# Editing a nanobody against shikimate kinase

The target is shikimate kinase from a Planctomycetaceae bacterium: MIITLIGYRGCGKSSVAPLLADALQCEWVDSDAVIEERAGCSIRQIFESEGETGFRLRETETLQALTAADRASTSGCFVIAAGGGAILAERNRELMKNAGPVVWLDAPDATLAARIAGDINTASRRPSLTGQSVTDEVTAVMSIRRPIYLQTATITVDADANSPDEVCRLILSKLNRGNGAQEVRS

The starting binder is a nanobody: DVQLVESGGGLVNPGGSLRLSCAASGRSVSESVVGWFRQAPGKEREFVVAILGDGGTDDAVSLEGRFTISRDNAKNTVYLQINSLRPEDTAVYYCASASYEPDKEDGEVTPRIYWGQGTLVTVSS

Co-folded model of the target and the binder:
Amino acid sequence: MIITLIGYRGCGKSSVAPLLADALQCEWVDSDAVIEERAGCSIRQIFESEGETGFRLRETETLQALTAADRASTSGCFVIAAGGGAILAERNRELMKNAGPVVWLDAPDATLAARIAGDINTASRRPSLTGQSVTDEVTAVMSIRRPIYLQTATITVDADANSPDEVCRLILSKLNRGNGAQEVRS
Amino acid sequence: DVQLVESGGGLVNPGGSLRLSCAASGRSVSESVVGWFRQAPGKEREFVVAILGDGGTDDAVSLEGRFTISRDNAKNTVYLQINSLRPEDTAVYYCASASYEPDKEDGEVTPRIYWGQGTLVTVSS
């Protein structure tokens, strides 16, 4: 069973994925880290040499490799923390949904913006290109992405009101109520 | 540098149709998410419709199919077709492009939103 975590930057994928993998006694990966590993260079270097087009091709190739049917054969389970934009390509959505449950870690735009701003240290780190606040940028991006996260997810969990440990327990509860791929109620 | 230039706005009668254009430079419209937003007087900017890099579209449910997005890759241009115009469609319409860039501080790949200047659509009452 391959479980993929999706959601925007700040939703908690990196905190939840290791907890979930530990609870299921399986391995986990960050798909962006695997992209870098397979490329032999950083994502920044991929963008500089190959642009966004090259990154997107590598992202799809990486997800195809990670969602291969034999990936979970060793422990019966495998967890993927997908990049926030992985859901933008239809091929990637198909790969994730065909491999097993897709879990959307959902949070309000304001919560995502606050977590992103906390990671940046201060607003002086840099402004957006339009001069908009981090909140305004998150709101615009999530306006486009929420319908796509919703249609891709088989399970949705509230990552705002719940700690990473609580989110993990909610995911486990929804997986245990039968056939996680078919029991999602968003 | 990414630049987006909207055009095609103007004064139209109710029930009419209008096609807005968004000419892009500095990035291909086929490689990024391009969307339309609008801001009516006294209201917040709201999402209208987007076209994804693979050609899929994503629209606001409340607009009931009156707004159609399309893309011409050869002209590097995205279009918004607005049909059955109503006075409540009066707004400044903005083209936006979402492109992925590594964040310099934490290295995470996040979208950056580039906005056009907007084009005014006025529907007479």

Residues are numbered sequentially along each chain, without an antibody numbering scheme. All structures and effects on binding here come from computation, not experiment.

The site is largely helical. The binder's CDR2 and framework cover the target's A140–I148 stretch, CDR1 reaches target E52 and T53, and the long CDR3 runs past target R9, F47 and R145. Each trial edits the best design so far, called the template.

## Trial 1: D54S/D106G

In CDR2, D54 hydrogen-bonds to the backbone of target E90, close to that residue's negative charge. In CDR3, D106 forms a salt bridge with target R9. The D54S/D106G change seems to hurt predicted binding badly.

The pose shifts, S54 only grazes target R56, L88 and A89, and G106 has no steady partner. Either lost interaction could be responsible.

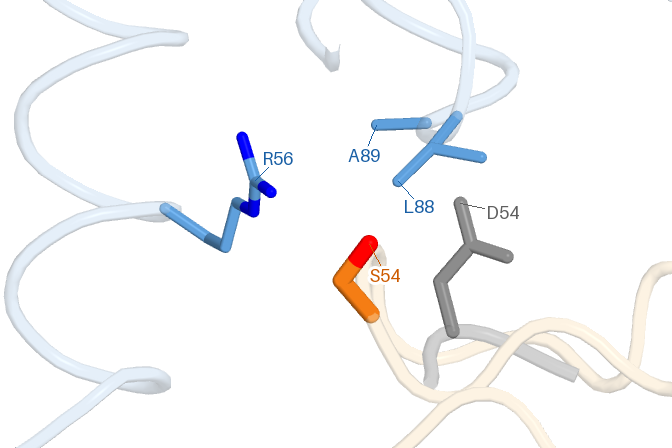
D54S near target R56, L88 and A89, with the old binder laid onto the new pose; in close-ups, old side chains are gray, new ones orange and target residues blue. Only one of the repeated predictions is pictured each time, with dashes for its possible hydrogen bonds; the text counts only contacts that most of the models share.

## Trial 2: S99T/D106N

CDR3's S99 brushes target E52, while D106 pairs with target R9. The predicted effect of S99T/D106N on binding is unfavorable.

T99 touches as lightly as serine, but N106 loses R9. Asparagine keeps aspartate's shape without its charge, so the missing salt bridge is the likelier cause, consistent with trial 1.

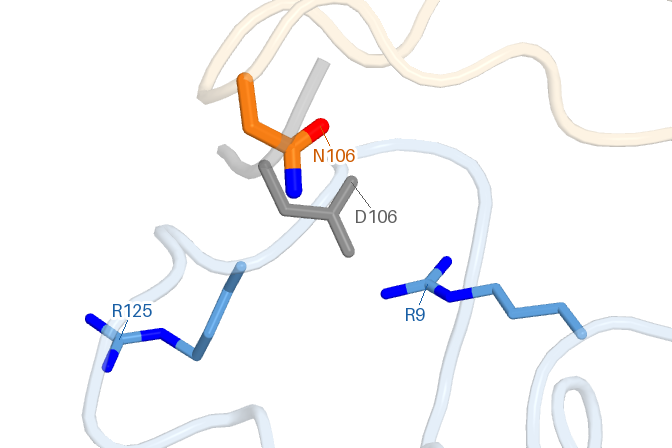
D106N with target R9 and R125.

## Trial 3: E105R/E108W

In CDR3, E105 has no steady contact, while E108 lies against target R9 and forms a salt bridge with it. Bearing E105R/E108W, the binder is expected to bind much less strongly.

No reliable pose emerges. Removing two acids and adding a positive charge may suit this arginine-rich surface poorly.

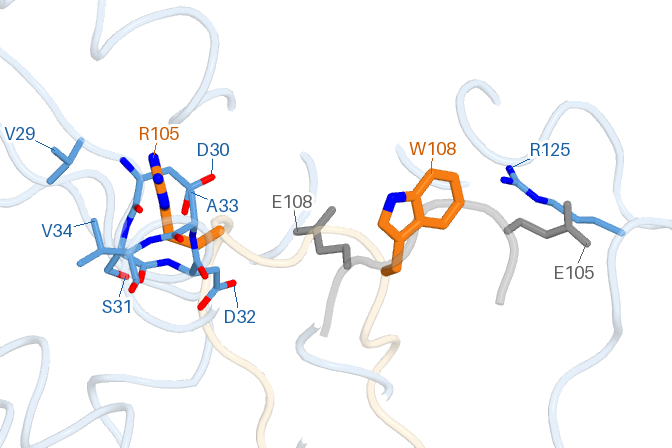
E105R/E108W laid onto the template's pose, with target V29 through V34 and R125.

## Trial 4: P111W/R112N

CDR3's P111 rests on target Y8 and V141, and R112 sits near the like charge of target R126. P111W/R112N is predicted to make binding far worse.

The variant cannot be placed with confidence. Tryptophan may crowd the proline's niche and remove a constraint on the loop, though N112 could also contribute.

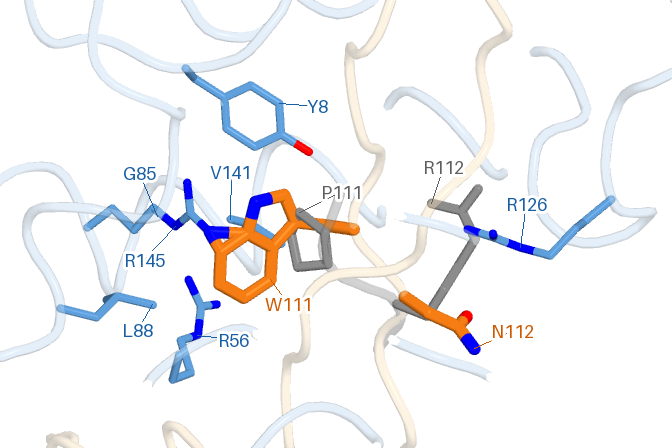
P111W/R112N with target Y8, R56, G85, L88, R126, V141 and R145.

## Trial 5: E31D/S99N

CDR1's E31 hydrogen-bonds to target T53, and S99 lightly touches target E52. The E31D/S99N change seems to help predicted binding, and this variant becomes the template.

D31 keeps the hydrogen bond, N99 has no steady contact, and binder D103 gains a salt bridge with target R125. The edited residues' own contacts do not explain the gain.

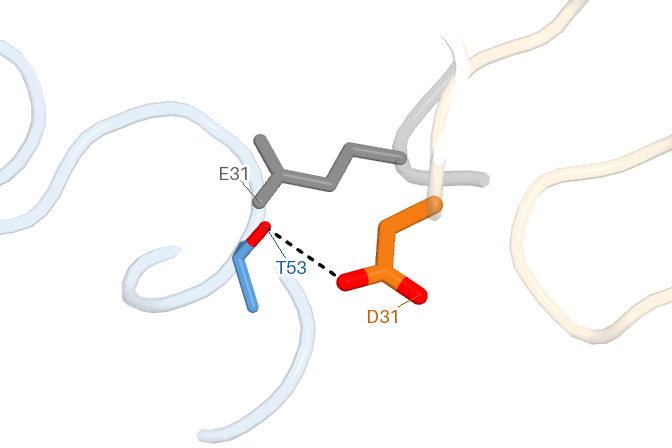
E31D with target T53.

## Trial 6: E108S/R112G

E108 pairs with target R9, while R112 now just skims target R126 and E137. The computed effect of E108S/R112G is strongly unfavorable.

There is no dependable pose. As in trial 3, the acid facing R9 is gone, but glycine might also loosen CDR3.

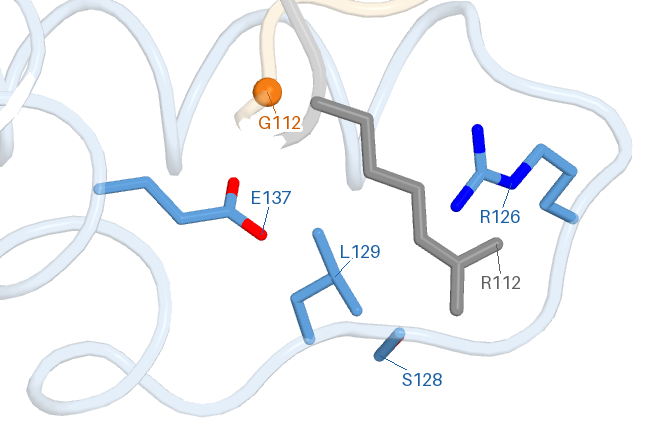
R112G with target R126, S128, L129 and E137.

## Trial 7: D31E/P111L

D31 hydrogen-bonds to target T53, and P111 sits against target Y8 and V141. With D31E/P111L, the binder is predicted to bind far less strongly.

Its placement is uncertain. Since the starting design docks with E31, suspicion falls on P111L: hydrophobicity alone may not replace proline's compact, rigid ring.

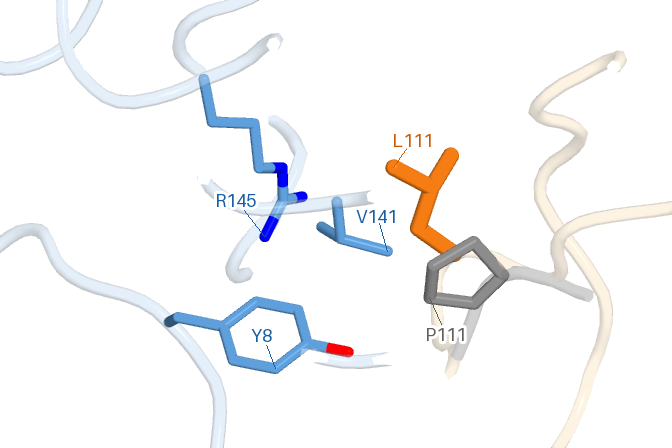
P111L with target Y8, V141 and R145.

## Trial 8: Y100F

CDR3's Y100 packs against target F47, E52 and L88 and hydrogen-bonds to target R145. Y100F makes modelled binding much worse.

F100 touches target F47, E52 and R56, but without the hydroxyl it cannot bond to R145. Binder D106 also loses target R9, and binder D103 trades target R125 for R126. This single edit suggests that R145 needs a polar partner.

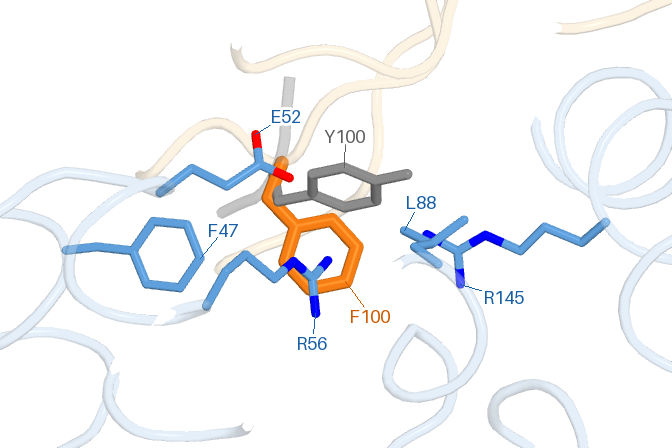
Y100F with target F47, E52, R56, L88 and R145.

## Trial 9: R27Y/G107M

Neither CDR1's R27 nor CDR3's G107 has a steady contact in this template. The R27Y/G107M change seems to do little to predicted binding, so the template stays.

Y27 finds no partner, and M107 lies against target E36. Binder T110 swaps packing for a hydrogen bond with target R9, while binder D103 loses target R125. These small changes may cancel.

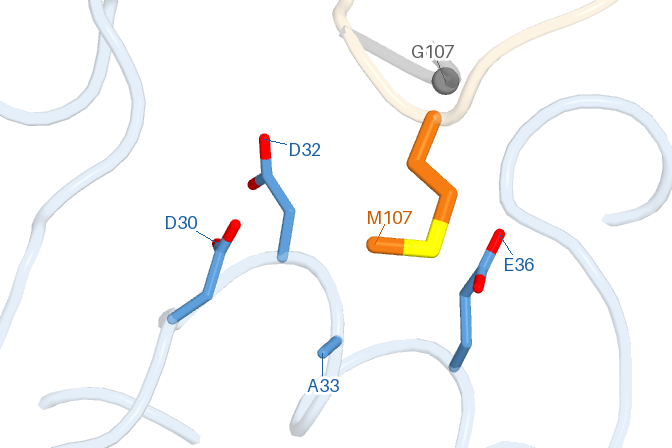
G107M with target D30, D32, A33 and E36.

## Trial 10: R27S

R27 pairs with target E52 in the starting design, but not in this template. The predicted effect of R27S is essentially null.

S27 is equally unengaged. With arginine, tyrosine and serine faring alike, this position probably contributes little here.

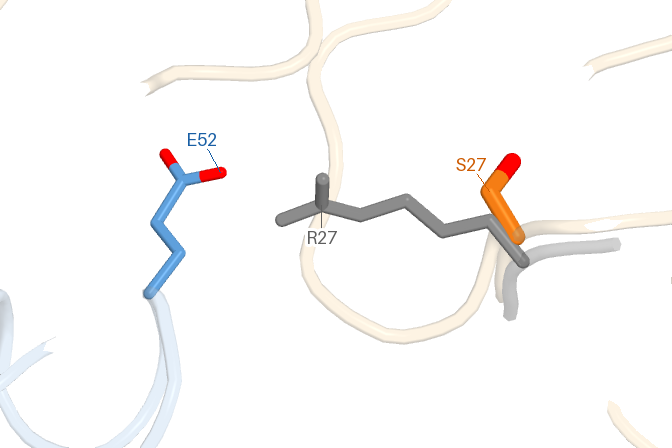
R27S with target E52.

## Trial 11: V33I

CDR1's V33 nestles against target L88 and I144. Bearing V33I, the binder is expected to bind much less strongly.

I33 keeps L88 but loses I144, and binder D103 loses target R125. A larger residue making less contact suggests a tight space, where one extra carbon disturbs the fit.

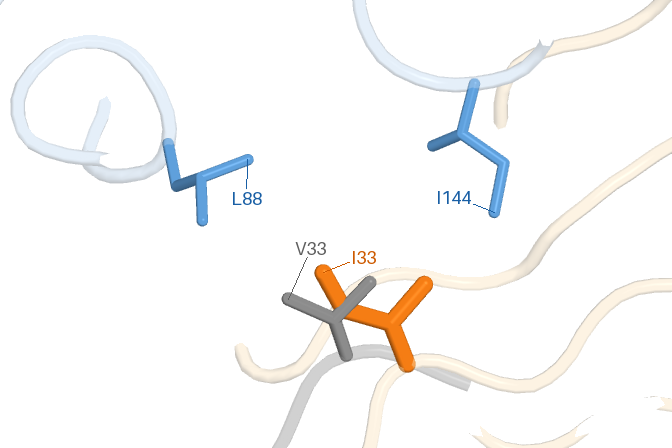
V33I with target L88 and I144.

## Trial 12: Y100D

Y100 offers its ring to target F47, E52 and L88 and a hydrogen bond to target R145. Y100D is predicted to make the binder bind better, and it is carried forward.

D100 forms salt bridges with target R56 and R145 and a backbone hydrogen bond to target E52. Binder N99 now packs against E52, and binder P111 against R145. Pairing with the arginines apparently outweighs the lost ring and E52's nearby negative charge. This fits trial 8: tyrosine and aspartate both offer R145 an oxygen, while phenylalanine cannot.

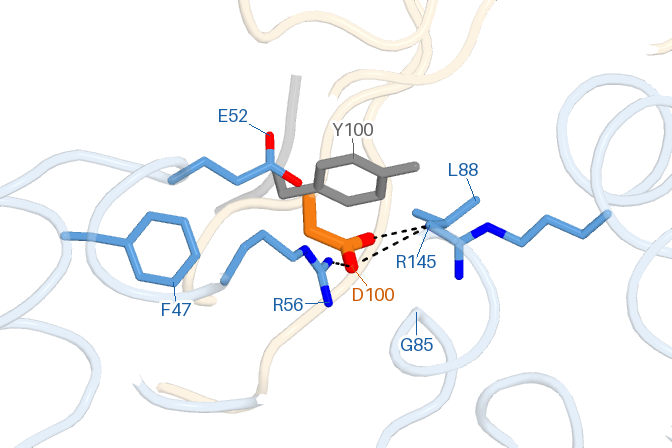
Y100D with target F47, E52, R56, G85, L88 and R145.

## Trial 13: E105D

E105 has no steady target partner. The E105D change seems to leave predicted binding about the same, and is not kept.

D105 only grazes target R44. Shortening a peripheral side chain while keeping its charge probably alters little.

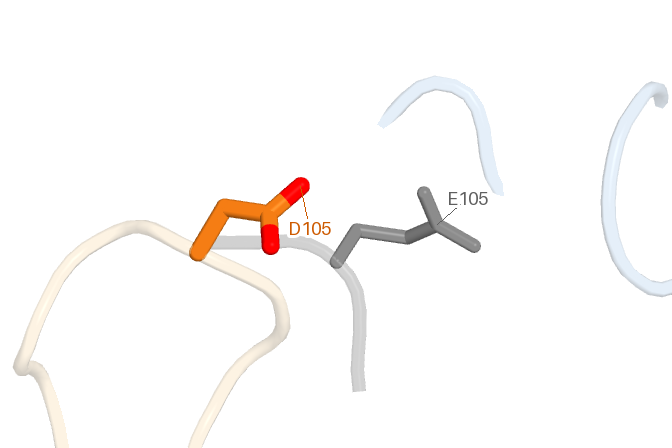
E105D, with the old binder laid onto the new pose and no target residue near enough to draw.

## Trial 14: G35D/G107R

Neither G35, at the end of CDR1, nor G107 steadily touches the target. The computed effect of G35D/G107R is strongly unfavorable.

R107 forms a salt bridge with target E36. D35 presses on target I144, while binder F37 loses I144 and binder L52 loses target L88. A carboxylate intruding on hydrophobic packing is a plausible cause, although the edits are not tested separately.

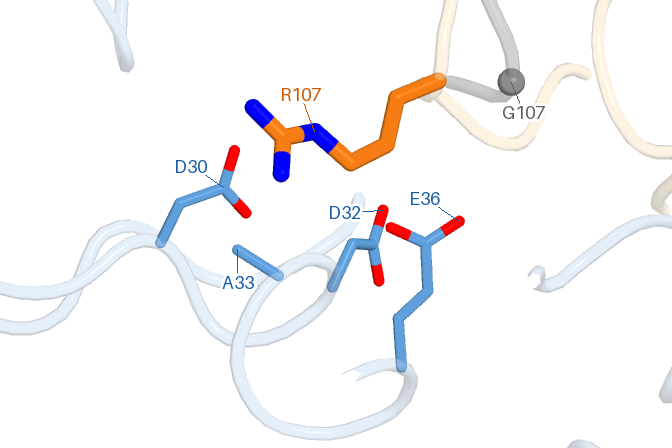
G107R with target D30, D32, A33 and E36, the old binder laid onto the new pose.

## Trial 15: D58F/I113T

CDR2's D58 has no steady contact in this template. CDR3's I113 packs against target E137 and A140, with a backbone hydrogen bond to E137. With D58F/I113T, the binder is predicted to bind more strongly, making this the new template.

F58 lies on target I148 and Q151. T113 gives up A140 but adds a side-chain hydrogen bond to E137, and binder R27 regains target E52. A ring suits exposed isoleucine and a hydroxyl suits glutamate, so either edit, or both, may help.

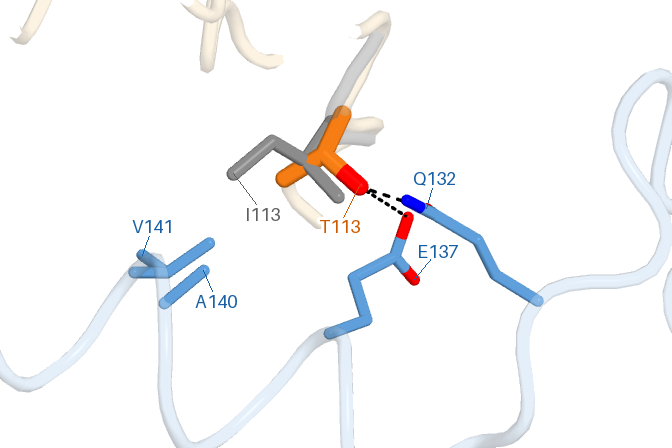
I113T with target Q132, E137, A140 and V141.

## Trial 16: P102R/T110S

In CDR3, P102 rests on target R44 and F47, and T110 on target R9. P102R/T110S makes modelled binding far worse.

R102 touches target F47 and E48 but leaves R44, while S110 leaves R9 to hydrogen-bond with target R126. Binder D100 stops packing on target R56, and binder R27 loses target E52. Such scattered changes suggest a rearranged CDR3, perhaps from losing proline's stiffness.

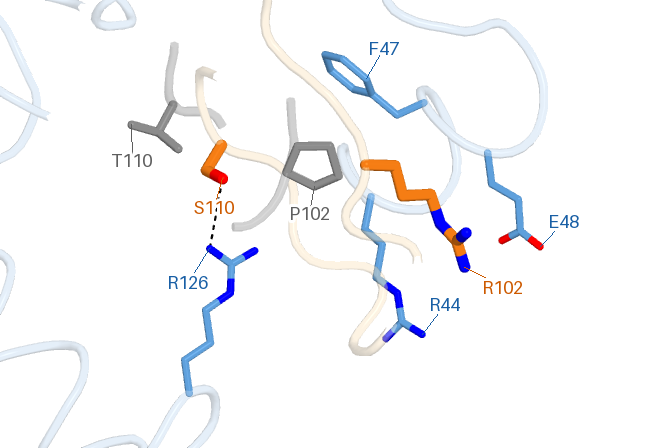
P102R/T110S with target R44, F47, E48 and R126, the old binder laid onto the new pose.

## Trial 17: R112T

R112 makes only glancing contact with target E137. The R112T change seems to make little difference to predicted binding, and is not kept.

T112 touches E137 just as lightly. Arginine thus looks dispensable here, which points toward the partner edits in trials 4 and 6 without clearing asparagine or glycine.

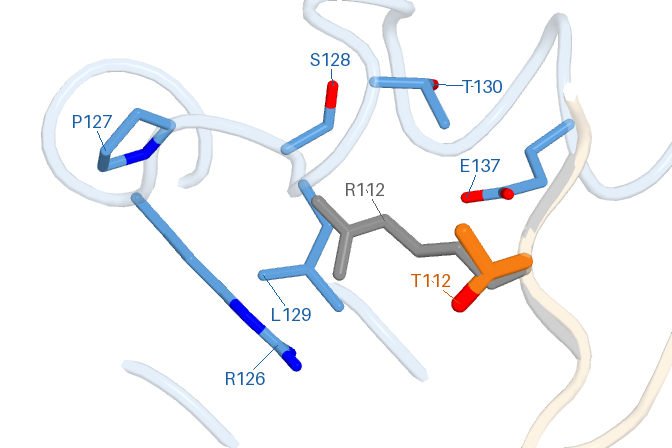
R112T with target R126 through T130 and E137.

## The final design

The best design is the template from trial 15, carrying E31D/D58F/S99N/Y100D/I113T: DVQLVESGGGLVNPGGSLRLSCAASGRSVSDSVVGWFRQAPGKEREFVVAILGDGGTFDAVSLEGRFTISRDNAKNTVYLQINSLRPEDTAVYYCASANDEPDKEDGEVTPRTYWGQGTLVTVSS

It is predicted to bind far better than the start, with a confidently modelled interface.

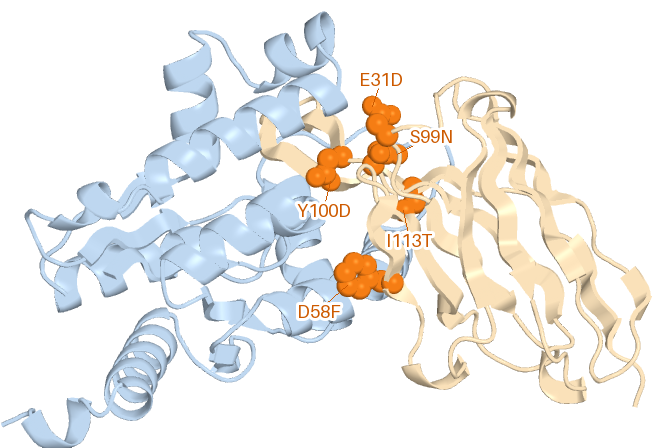
The final complex, with the target pale blue, the binder pale orange and side chains that differ from the start as orange spheres.

## What this target wants

The predictions favor acids facing the target's arginines: binder D100 with R56 and R145, and binder D106 and E108 with R9. The evidence is cleanest at position 100, where aspartate outperforms tyrosine and phenylalanine fares poorly.

They also favor closely fitted hydrophobic packing around target L88, I144 and I148, supplied by binder V33, F37, F47, A50 and L52. The designs that fare best keep binder P102 against target R44 and F47, and binder P111 against target Y8 and V141. At the margins, an aromatic at binder position 58 and a hydroxyl at 113 are favored as a pair, as are D31 and N99.

Binder positions 27, 105 and 112 tolerate some substitution in the templates tested. The predictions argue against enlarging V33 or leaving target R145 without a polar partner. Less directly, since these edits come in pairs, they argue against removing the acids facing target R9, replacing either of those prolines, or putting a charge at binder position 35.